# Side-chain changes in a minibinder against a PadR-family regulator

The target is a transcription regulator PadR N-terminal domain-containing protein, or possibly one domain of it.

Target sequence: MVQRQLSSDLLRGHVDTMILKLLQSGDKYGYEISKLIYTNSNEQYEIKEATMYSSLKRLEKDGCIISYWGDATQGGRRKYYKITPIGEDTYTQNKNDWEQAKRILERLL

Starting minibinder, 80 residues: SSDFEDMTTEELEDAFKDLKEFLEEYEQETEEEGLENDEGIQHEIRTLKSLLAAIFSILSNRYGGGNSESFISFYFEFFQ

Here is the predicted structure of the unmutated complex.
């Protein structure tokens, strides 16, 4: 079986934005976030736990997300993450920056 | 893993600080919620500690051959 994964260095700079995008569709816990990144990348990017936890901590320090403990009606007591208005603005700016970077690279590559 | 090998020393130090703060808050919150004996939470705590140990080992190795003052400075910030 031939399996190719993109360099983690290439994608690591965008993990914050990936997490913010996922949280726009609803509050999620850490394992759920990592699994969605894997499935939504068509199984081509498996985020490492250290990268995910570092991103979550950074996003929380920057005010882009908040966390809370779920109750039993939410599938057990897990730590959920929720995007804030600051996080929404950060996502939009990061996405716009990426679109500009993409246009630049398309002219040069 | 390979993520750590590709990271700069500064990136590793930032990740270590972020993960340490995450773990400290996580342990405090689980105690406050009465969850410190939950098997899933304890597994996650062990995972976080293992990641910190791995990053610390790499940083120690990168500093150990040359600049003990830089590592001592990082070490004291870590243990404040």
């Amino acid at each position: 079986m031939v399996q190719r994964q993109l360099s983690s260095d290439l994608l690591r700079g965008h993990v914050d934005t990936m997490i913010l995008k996922l949280l726009q569709s609803g509050d999620k816990y850490g394992y759920e976030i990592s699994k969605l990144i894997y499935t939504n990348s068509n199984e081509q990017y498996e985020i490492k736990e250290a990268t995910m936890y570092s991103s979550l901590k950074r996003l929380e320090k920057d005010g882009c997300i908040i966390s809370y403990w779920g109750d039993a009606t939410q599938g057990g007591r897990r730590k959920y993450y929720k995007i804030t208005p600051i996080g929404e603005d950060t996502y939009t700016q990061n996405k716009n920056d990426w679109e500009q970077a993409k246009r630049i690279l398309e002219r040069l590559l | 893993s390979s993520d750590f090998e590709d990271m700069t020393t500064e990136e590793l130090e930032d990740a270590f600080k972020d993960l340490k703060e995450f773990l400290e808050e996580y342990e405090q919150e689980t105690e406050e919620e009465g969850l410190e004996n939950d098997e899933g939470i304890q597994h996650e705590i062990r995972t976080l500690k293992s990641l910190l140990a791995a990053i610390f080992s790499i940083l120690s190795n990168r500093y150990g051959g040359g600049n003990s003052e830089s590592f001592i400075s990082f070490y004291f910030e870590f243990f404040q």

The site combines a target helix carrying Ala50, Tyr53, Ser54 and Lys57 with the strand residues Trp69 and Lys79 and the loop residues Lys48 and Arg77. The binder meets it with two helices, the loop between them and its N-terminal loop. All structures and effects described here are a model's predictions, plausible but unverified by experiment.

Each mutant is made from and compared with the working design, the best so far, beginning with the starting minibinder.

## E29K and L51V

What happens with E29K in helix 1 and L51V in helix 2?

Result: The pair is predicted to diminish binding greatly and is dropped. Binder Glu29 lies against target Trp69 and forms a salt bridge with Lys79, while binder Leu51 touches target Glu49 and Ala50. The mutant cannot be placed reliably, but the new lysine may repel Lys79, and the shorter valine may lose packing.

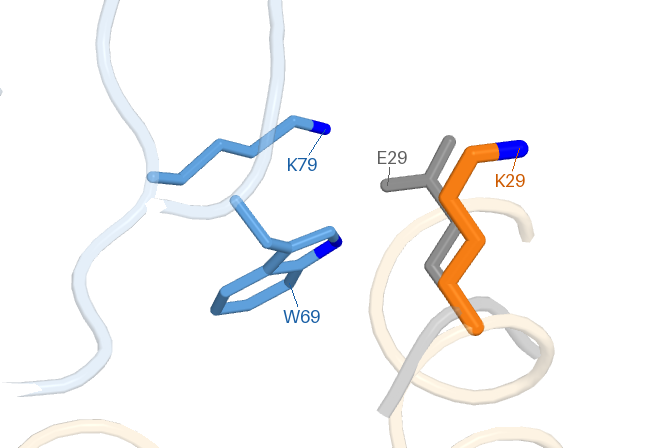
E29K overlaid on the earlier pose, with the old side chain gray, the new one orange, and target Trp69 and Lys79 blue. These views use one predicted model apiece and draw its polar contacts as dashes; the description keeps to bonds found in a majority of the models.

## L51F

How does L51F, in helix 2, fare alone?

Result: This mutant is a poorer predicted binder, so Leu51 stays. Its contacts are uncertain, but a rigid phenyl ring may fit less easily than leucine against the target helix at Glu49 and Ala50.

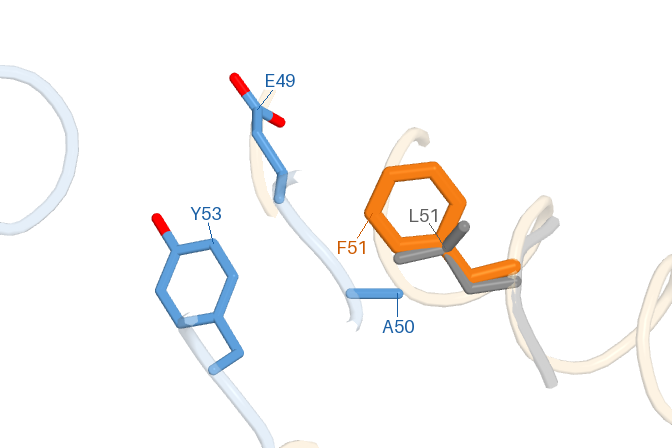
L51F beside target Glu49, Ala50 and Tyr53.

## D18Y and I41W

What do D18Y in helix 1 and I41W in helix 2 do?

Result: They are predicted to be severely damaging and are discarded. Binder Asp18 hydrogen-bonds to target Ser54 and forms salt bridges with Arg58 and Lys61; binder Ile41 rests on target Trp69. No dependable arrangement emerges for the mutant. Tyrosine gives up the complementary charge and tryptophan may crowd Trp69, so either could be responsible.

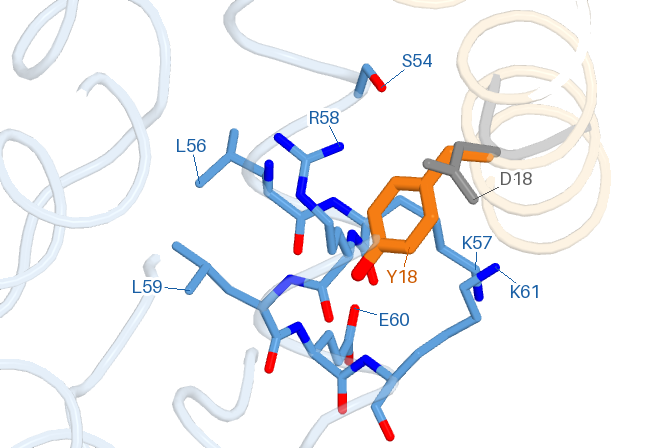
D18Y overlaid on the earlier pose, near target Ser54, Lys57, Arg58 and Lys61.

## E44F

What is the effect of E44F in helix 2?

Result: The change is predicted to diminish binding and is not kept. Binder Glu44 both leans on target Tyr53 and hydrogen-bonds to it. Phenylalanine's placement is unresolved, but its side chain cannot make that bond, which suggests that Tyr53 benefits from a polar partner here.

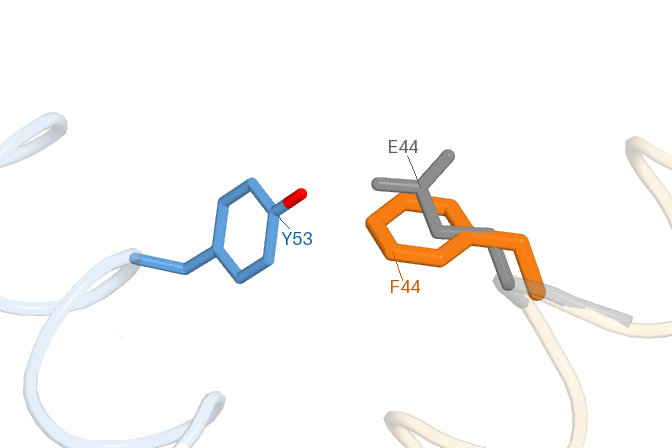
E44F next to target Tyr53.

## S1Q and D6K

How does the design respond to S1Q and D6K in its N-terminal loop?

Result: It becomes a poorer predicted binder, and neither change stays. Binder Ser1 only grazes target Lys48, as binder Asp6 does target Asp9 and Arg12. Such faint contacts explain little, and the mutant's are unknown, though added positive charge may be unwelcome near Arg12 and Lys48.

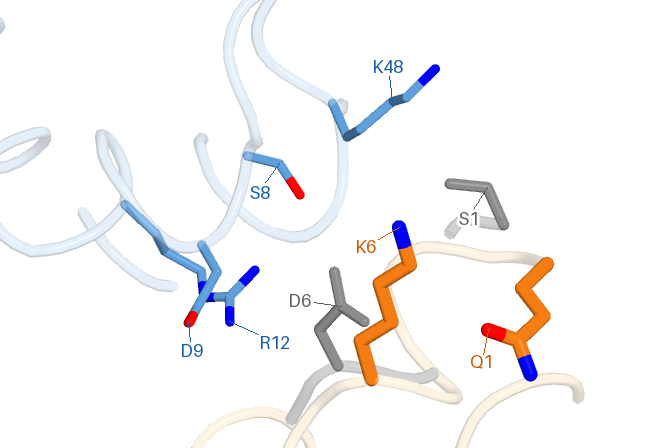
S1Q and D6K overlaid on the earlier pose, with target Ser8, Asp9, Arg12 and Lys48.

## E25Y and Y26F

What follows from the neighboring helix 1 changes E25Y and Y26F?

Result: The combination is predicted to be damaging and is set aside. Binder Glu25 forms a salt bridge with target Lys57, although it also sits near the like-charged Glu60. Binder Tyr26 lies against target Trp69 and Lys79. With no trustworthy model of the new complex, losing the salt bridge and losing the Tyr26 hydroxyl are both possible causes.

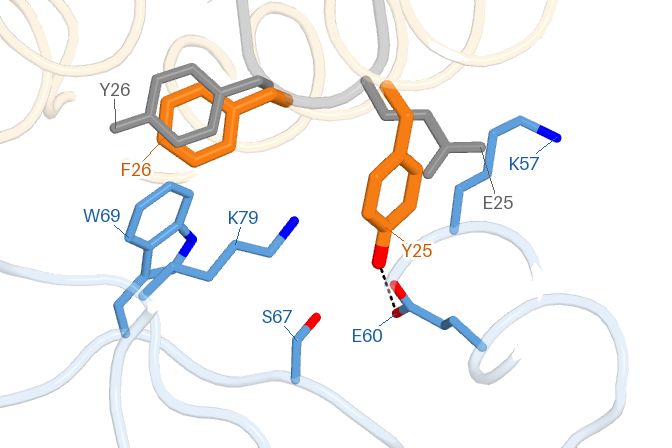
E25Y and Y26F among target Lys57, Glu60, Ser67, Trp69 and Lys79.

## M7K

What does M7K do in the N-terminal loop?

Result: It is predicted to diminish binding, so Met7 remains. This methionine just brushes target Arg12. Where the lysine settles is unclear, and the contacts offer no firm explanation.

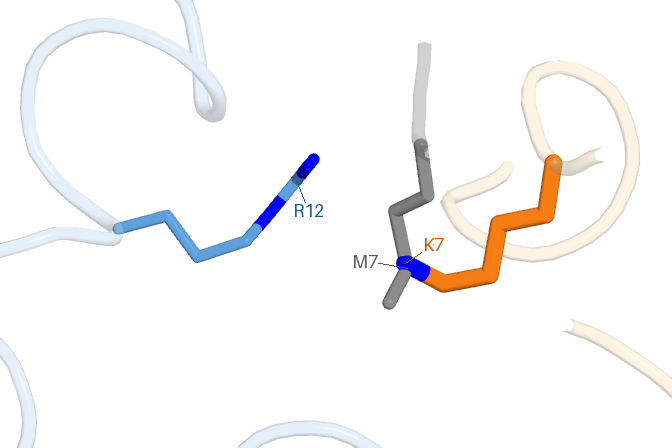
M7K near target Arg12.

## S2Q

How does S2Q, in the same loop, affect the design?

Result: It is predicted to boost binding greatly and enters the working design. Binder Ser2 has no lasting partner, whereas Gln2 lies against target Lys48 and Glu49 and hydrogen-bonds to the Glu49 backbone. Target Lys48 also gains a salt bridge with binder Asp6, and a backbone hydrogen bond with binder Asp3 in place of packing. Binder Leu51 loses touch with target Ala50. The longer amide side chain may help seat the loop.

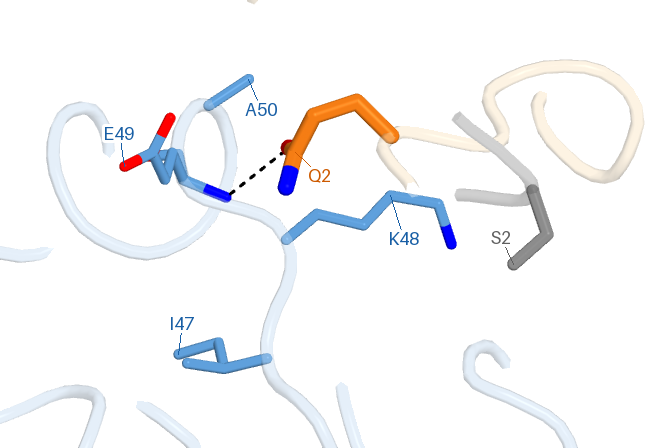
S2Q with the old binder overlaid on the new pose, beside target Ile47, Lys48, Glu49 and Ala50.

## F4D and D38T

What comes of the loop changes F4D and D38T?

Result: The mutant is a far poorer predicted binder and is dropped. Binder Phe4 covers target Lys48 and Ala50. Binder Asp38 nestles against target Gly76 and Arg77, hydrogen-bonding to the latter's backbone. The new geometry is uncertain, but F4D removes a broad nonpolar surface, and branched, neutral threonine may suit the basic target loop less well.

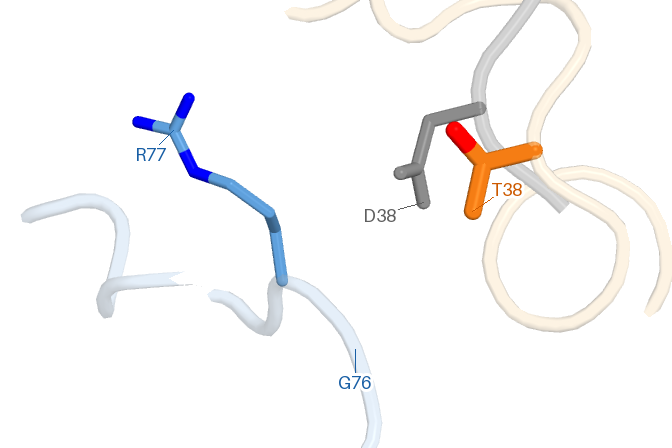
D38T beside target Gly76 and Arg77.

## E33D and G40Y

How do E33D in helix 1 and G40Y in helix 2 fare?

Result: Together they are predicted to diminish binding sharply, leaving the working design as it is. Binder Glu33 only skims target Trp69, while binder Gly40 makes a backbone-to-backbone hydrogen bond with target Gly75. The mutant finds no convincing placement; a tyrosine ring could obstruct that close approach of the main chains.

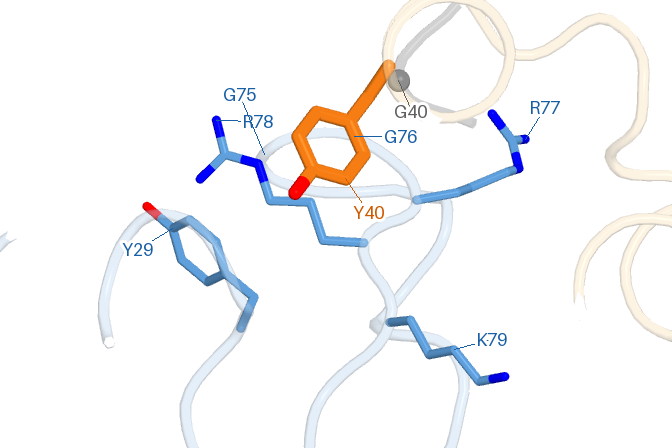
G40Y with target Tyr29 and the stretch from Gly75 to Lys79.

## F4G and I41W

What happens when F4G in the N-terminal loop accompanies I41W in helix 2?

Result: The pair is predicted to be highly damaging and is discarded. Glycine removes the binder ring that meets target Lys48 and Ala50, and tryptophan may be too large for Ile41's place against target Trp69. The new contacts cannot be read reliably, and neither change is isolated.

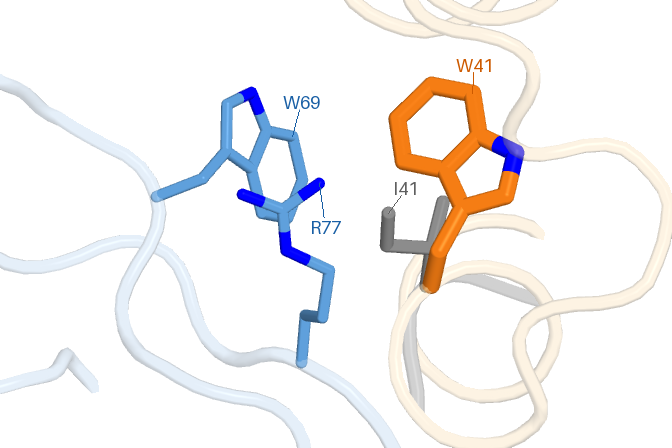
I41W near target Trp69 and Arg77.

## T30A and E33D

What is the effect of T30A and E33D, both in helix 1?

Result: The mutant is a better predicted binder, and both changes are carried forward. Binder Ala30 keeps threonine's contact with target Trp69. Binder Asp33 lies against that ring and hydrogen-bonds to it, where glutamate makes only marginal contact. The shorter acid may be better placed to meet the indole NH, though the gain belongs to the pair. This also casts suspicion on G40Y in the earlier mutant containing E33D.

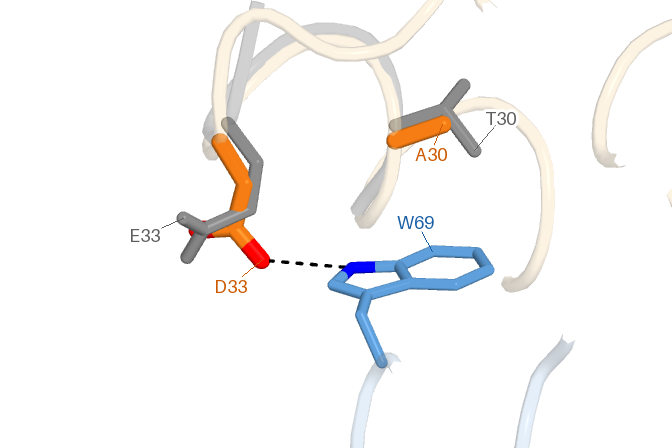
T30A and E33D around target Trp69.

## F4W and E44K

What do F4W in the N-terminal loop and E44K in helix 2 bring?

Result: They are predicted to diminish binding strongly and are not kept. The mutant's position on the target is unresolved. Tryptophan may overfill binder Phe4's space by target Lys48 and Ala50, while lysine cannot accept a hydrogen bond from target Tyr53 as binder Glu44 can.

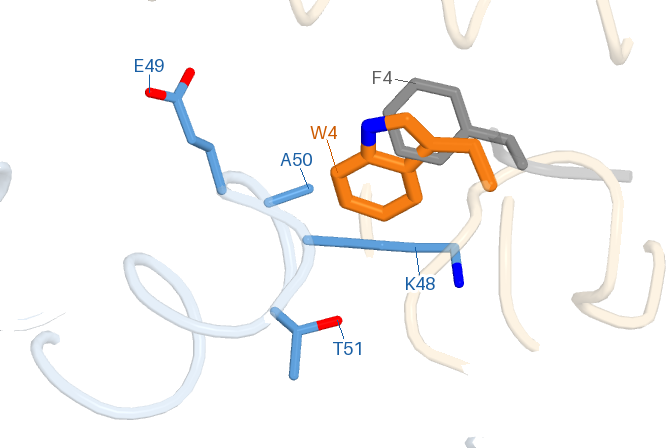
F4W overlaid on the earlier pose, with target Lys48, Glu49, Ala50 and Thr51.

## D38N and L51Q

How does the design take D38N between the helices and L51Q in helix 2?

Result: A much poorer predicted binder emerges and is set aside. Its contacts are uncertain. Asparagine removes binder Asp38's charge beside target Arg77, and glutamine puts a polar group where binder Leu51 meets target Glu49 and Tyr53. Sizes change little, so charge or polarity probably matters.

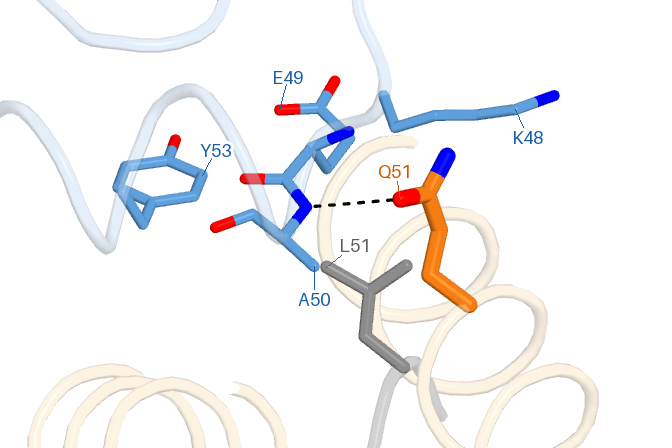
L51Q beside target Lys48, Glu49, Ala50 and Tyr53.

## A15L and Q28K

What follows from A15L and Q28K in helix 1?

Result: The pair is predicted to be advantageous and joins the working design. Binder Ala15 scarcely reaches target Ser54, but Leu15 rests on target Ala50, which also regains contact with binder Leu51. Target Lys48 trades its backbone hydrogen bond with binder Asp3 for one with Ser1, and binder Asp6 loses its links to target Ser8 and Lys48. Binder position 28 has no persistent contact before or after, so fuller nonpolar cover of Ala50 is the likelier explanation, although A15L is not tested alone.

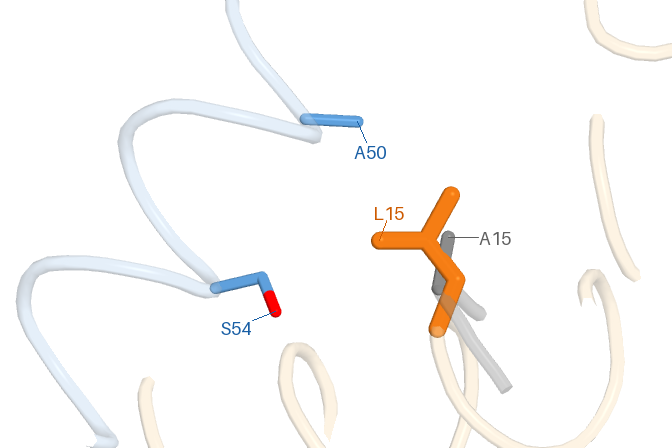
A15L near target Ala50 and Ser54.

## Q2S and L48I

What happens with Q2S in the N-terminal loop and L48I in helix 2?

Result: The changes are predicted to be tolerated, with binding about level, and are not adopted. Binder Ile48 touches target Tyr53, as leucine does. Target Lys48 loses its contacts with binder positions 1 and 2 but gains one with Asp3. Given the large earlier gain from S2Q, the intervening changes or L48I may compensate; the contacts do not settle this.

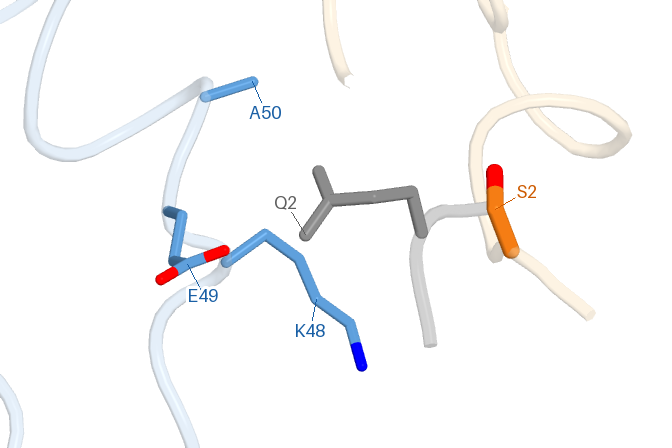
Q2S beside target Lys48, Glu49 and Ala50.

## M7R and F22Y

How do M7R in the N-terminal loop and F22Y in helix 1 fare?

Result: Predicted binding is essentially unchanged, and the working design stands. Binder Tyr22 preserves phenylalanine's packing against target Tyr53 and Lys57 and adds a hydrogen bond to Tyr81. Unlike the unengaged Met7, binder Arg7 hydrogen-bonds to target Thr51 and lies against the like-charged Arg12, which gains a salt bridge with binder Asp3. Binder Glu39 loses contact with target Gly75. Repulsion and the cost of stripping water from polar groups may offset the new bonds.

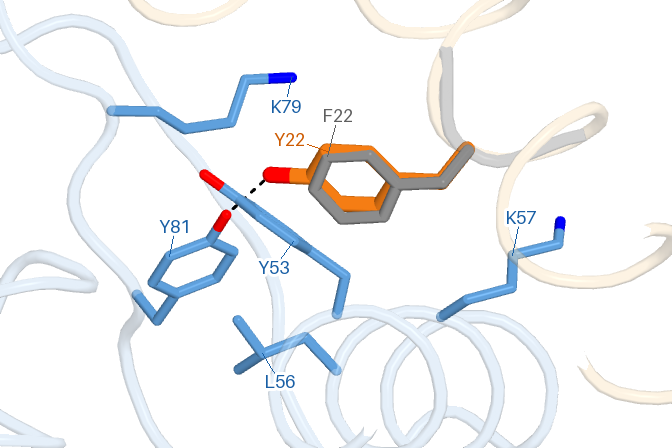
F22Y among target Tyr53, Leu56, Lys57, Lys79 and Tyr81.

## G40D

What does G40D, in helix 2, do alone?

Result: It is predicted to be severely damaging, so Gly40 stays. The backbone hydrogen bond to target Gly75 disappears, as does binder Glu39's contact there, and Asp40 only grazes target Gly75 to Arg78. Even beside arginines, an acid apparently cannot replace the close approach that glycine allows.

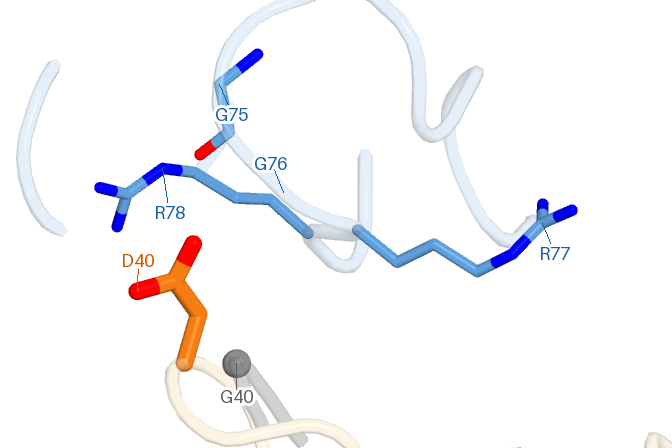
G40D beside target Gly75, Gly76, Arg77 and Arg78.

## D33E and G40F

What comes of D33E in helix 1 with G40F in helix 2?

Result: The mutant is a poorer predicted binder and is dropped. Binder Glu33 still touches target Trp69 but swaps the hydrogen bond for a salt bridge with Arg77. Binder Phe40 leans on target Arg78 and loses the backbone bond to Gly75. Along helix 1, binder Glu21 switches from target Lys57 to Lys61, and binder Glu29 replaces Ala30 against target Trp69. The new contacts seem not to repay the lost hydrogen bonds.

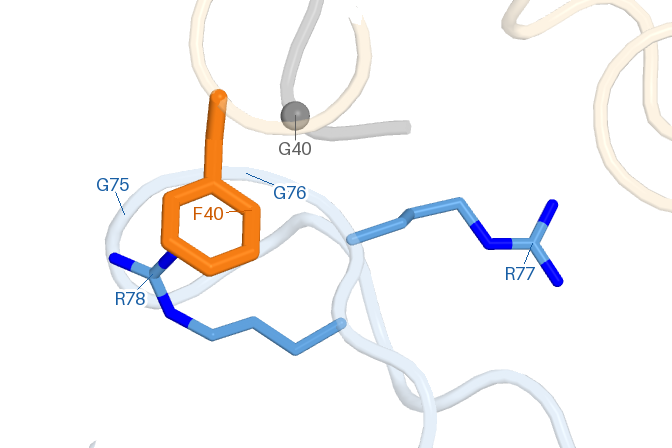
G40F beside target Gly75, Gly76, Arg77 and Arg78.

## S2Q, A15L, Q28K, T30A and E33D together

The best design overall carries these changes and is a far better predicted binder than the start, with a confidently modelled interface.

Final sequence: SQDFEDMTTEELEDLFKDLKEFLEEYEKEAEEDGLENDEGIQHEIRTLKSLLAAIFSILSNRYGGGNSESFISFYFEFFQ

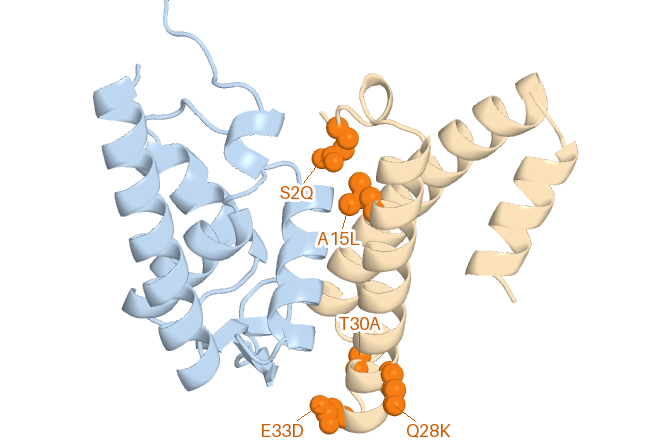
The final complex, with the target pale blue, the binder pale orange and side chains that differ from the start as orange spheres.

## What this target wants from a binder

The predictions favor nonpolar cover for the target helix: binder Phe4, Leu15, Leu19 and Leu51 around target Ala50, and binder Leu19, Phe22, Leu48 and Leu51 on target Tyr53. Tyrosine at binder position 22 and isoleucine at 48 appear acceptable. Target Trp69 is enclosed by binder Tyr26, Ala30, Leu35 and Ile41.

They also favor well-placed acids on the binder: Asp18, Asp33, Asp38 and Glu44 hydrogen-bond to target Ser54, Trp69, the Arg77 backbone and Tyr53, respectively, while binder Glu21 and Glu29 pair with target Lys57 and Lys79. Glycine at binder position 40 lets the backbone meet target Gly75. Glutamine at position 2 reaches target Lys48, though its value seems to depend on context.

The clearest things to avoid are a side chain at binder position 40, phenylalanine at 44 or 51, and lysine at 7. With less certainty, since the evidence comes from paired changes, the predictions disfavor replacing Phe4, placing tryptophan at 41, making Leu51 smaller or polar, and removing the acids that face the target's lysines and arginines.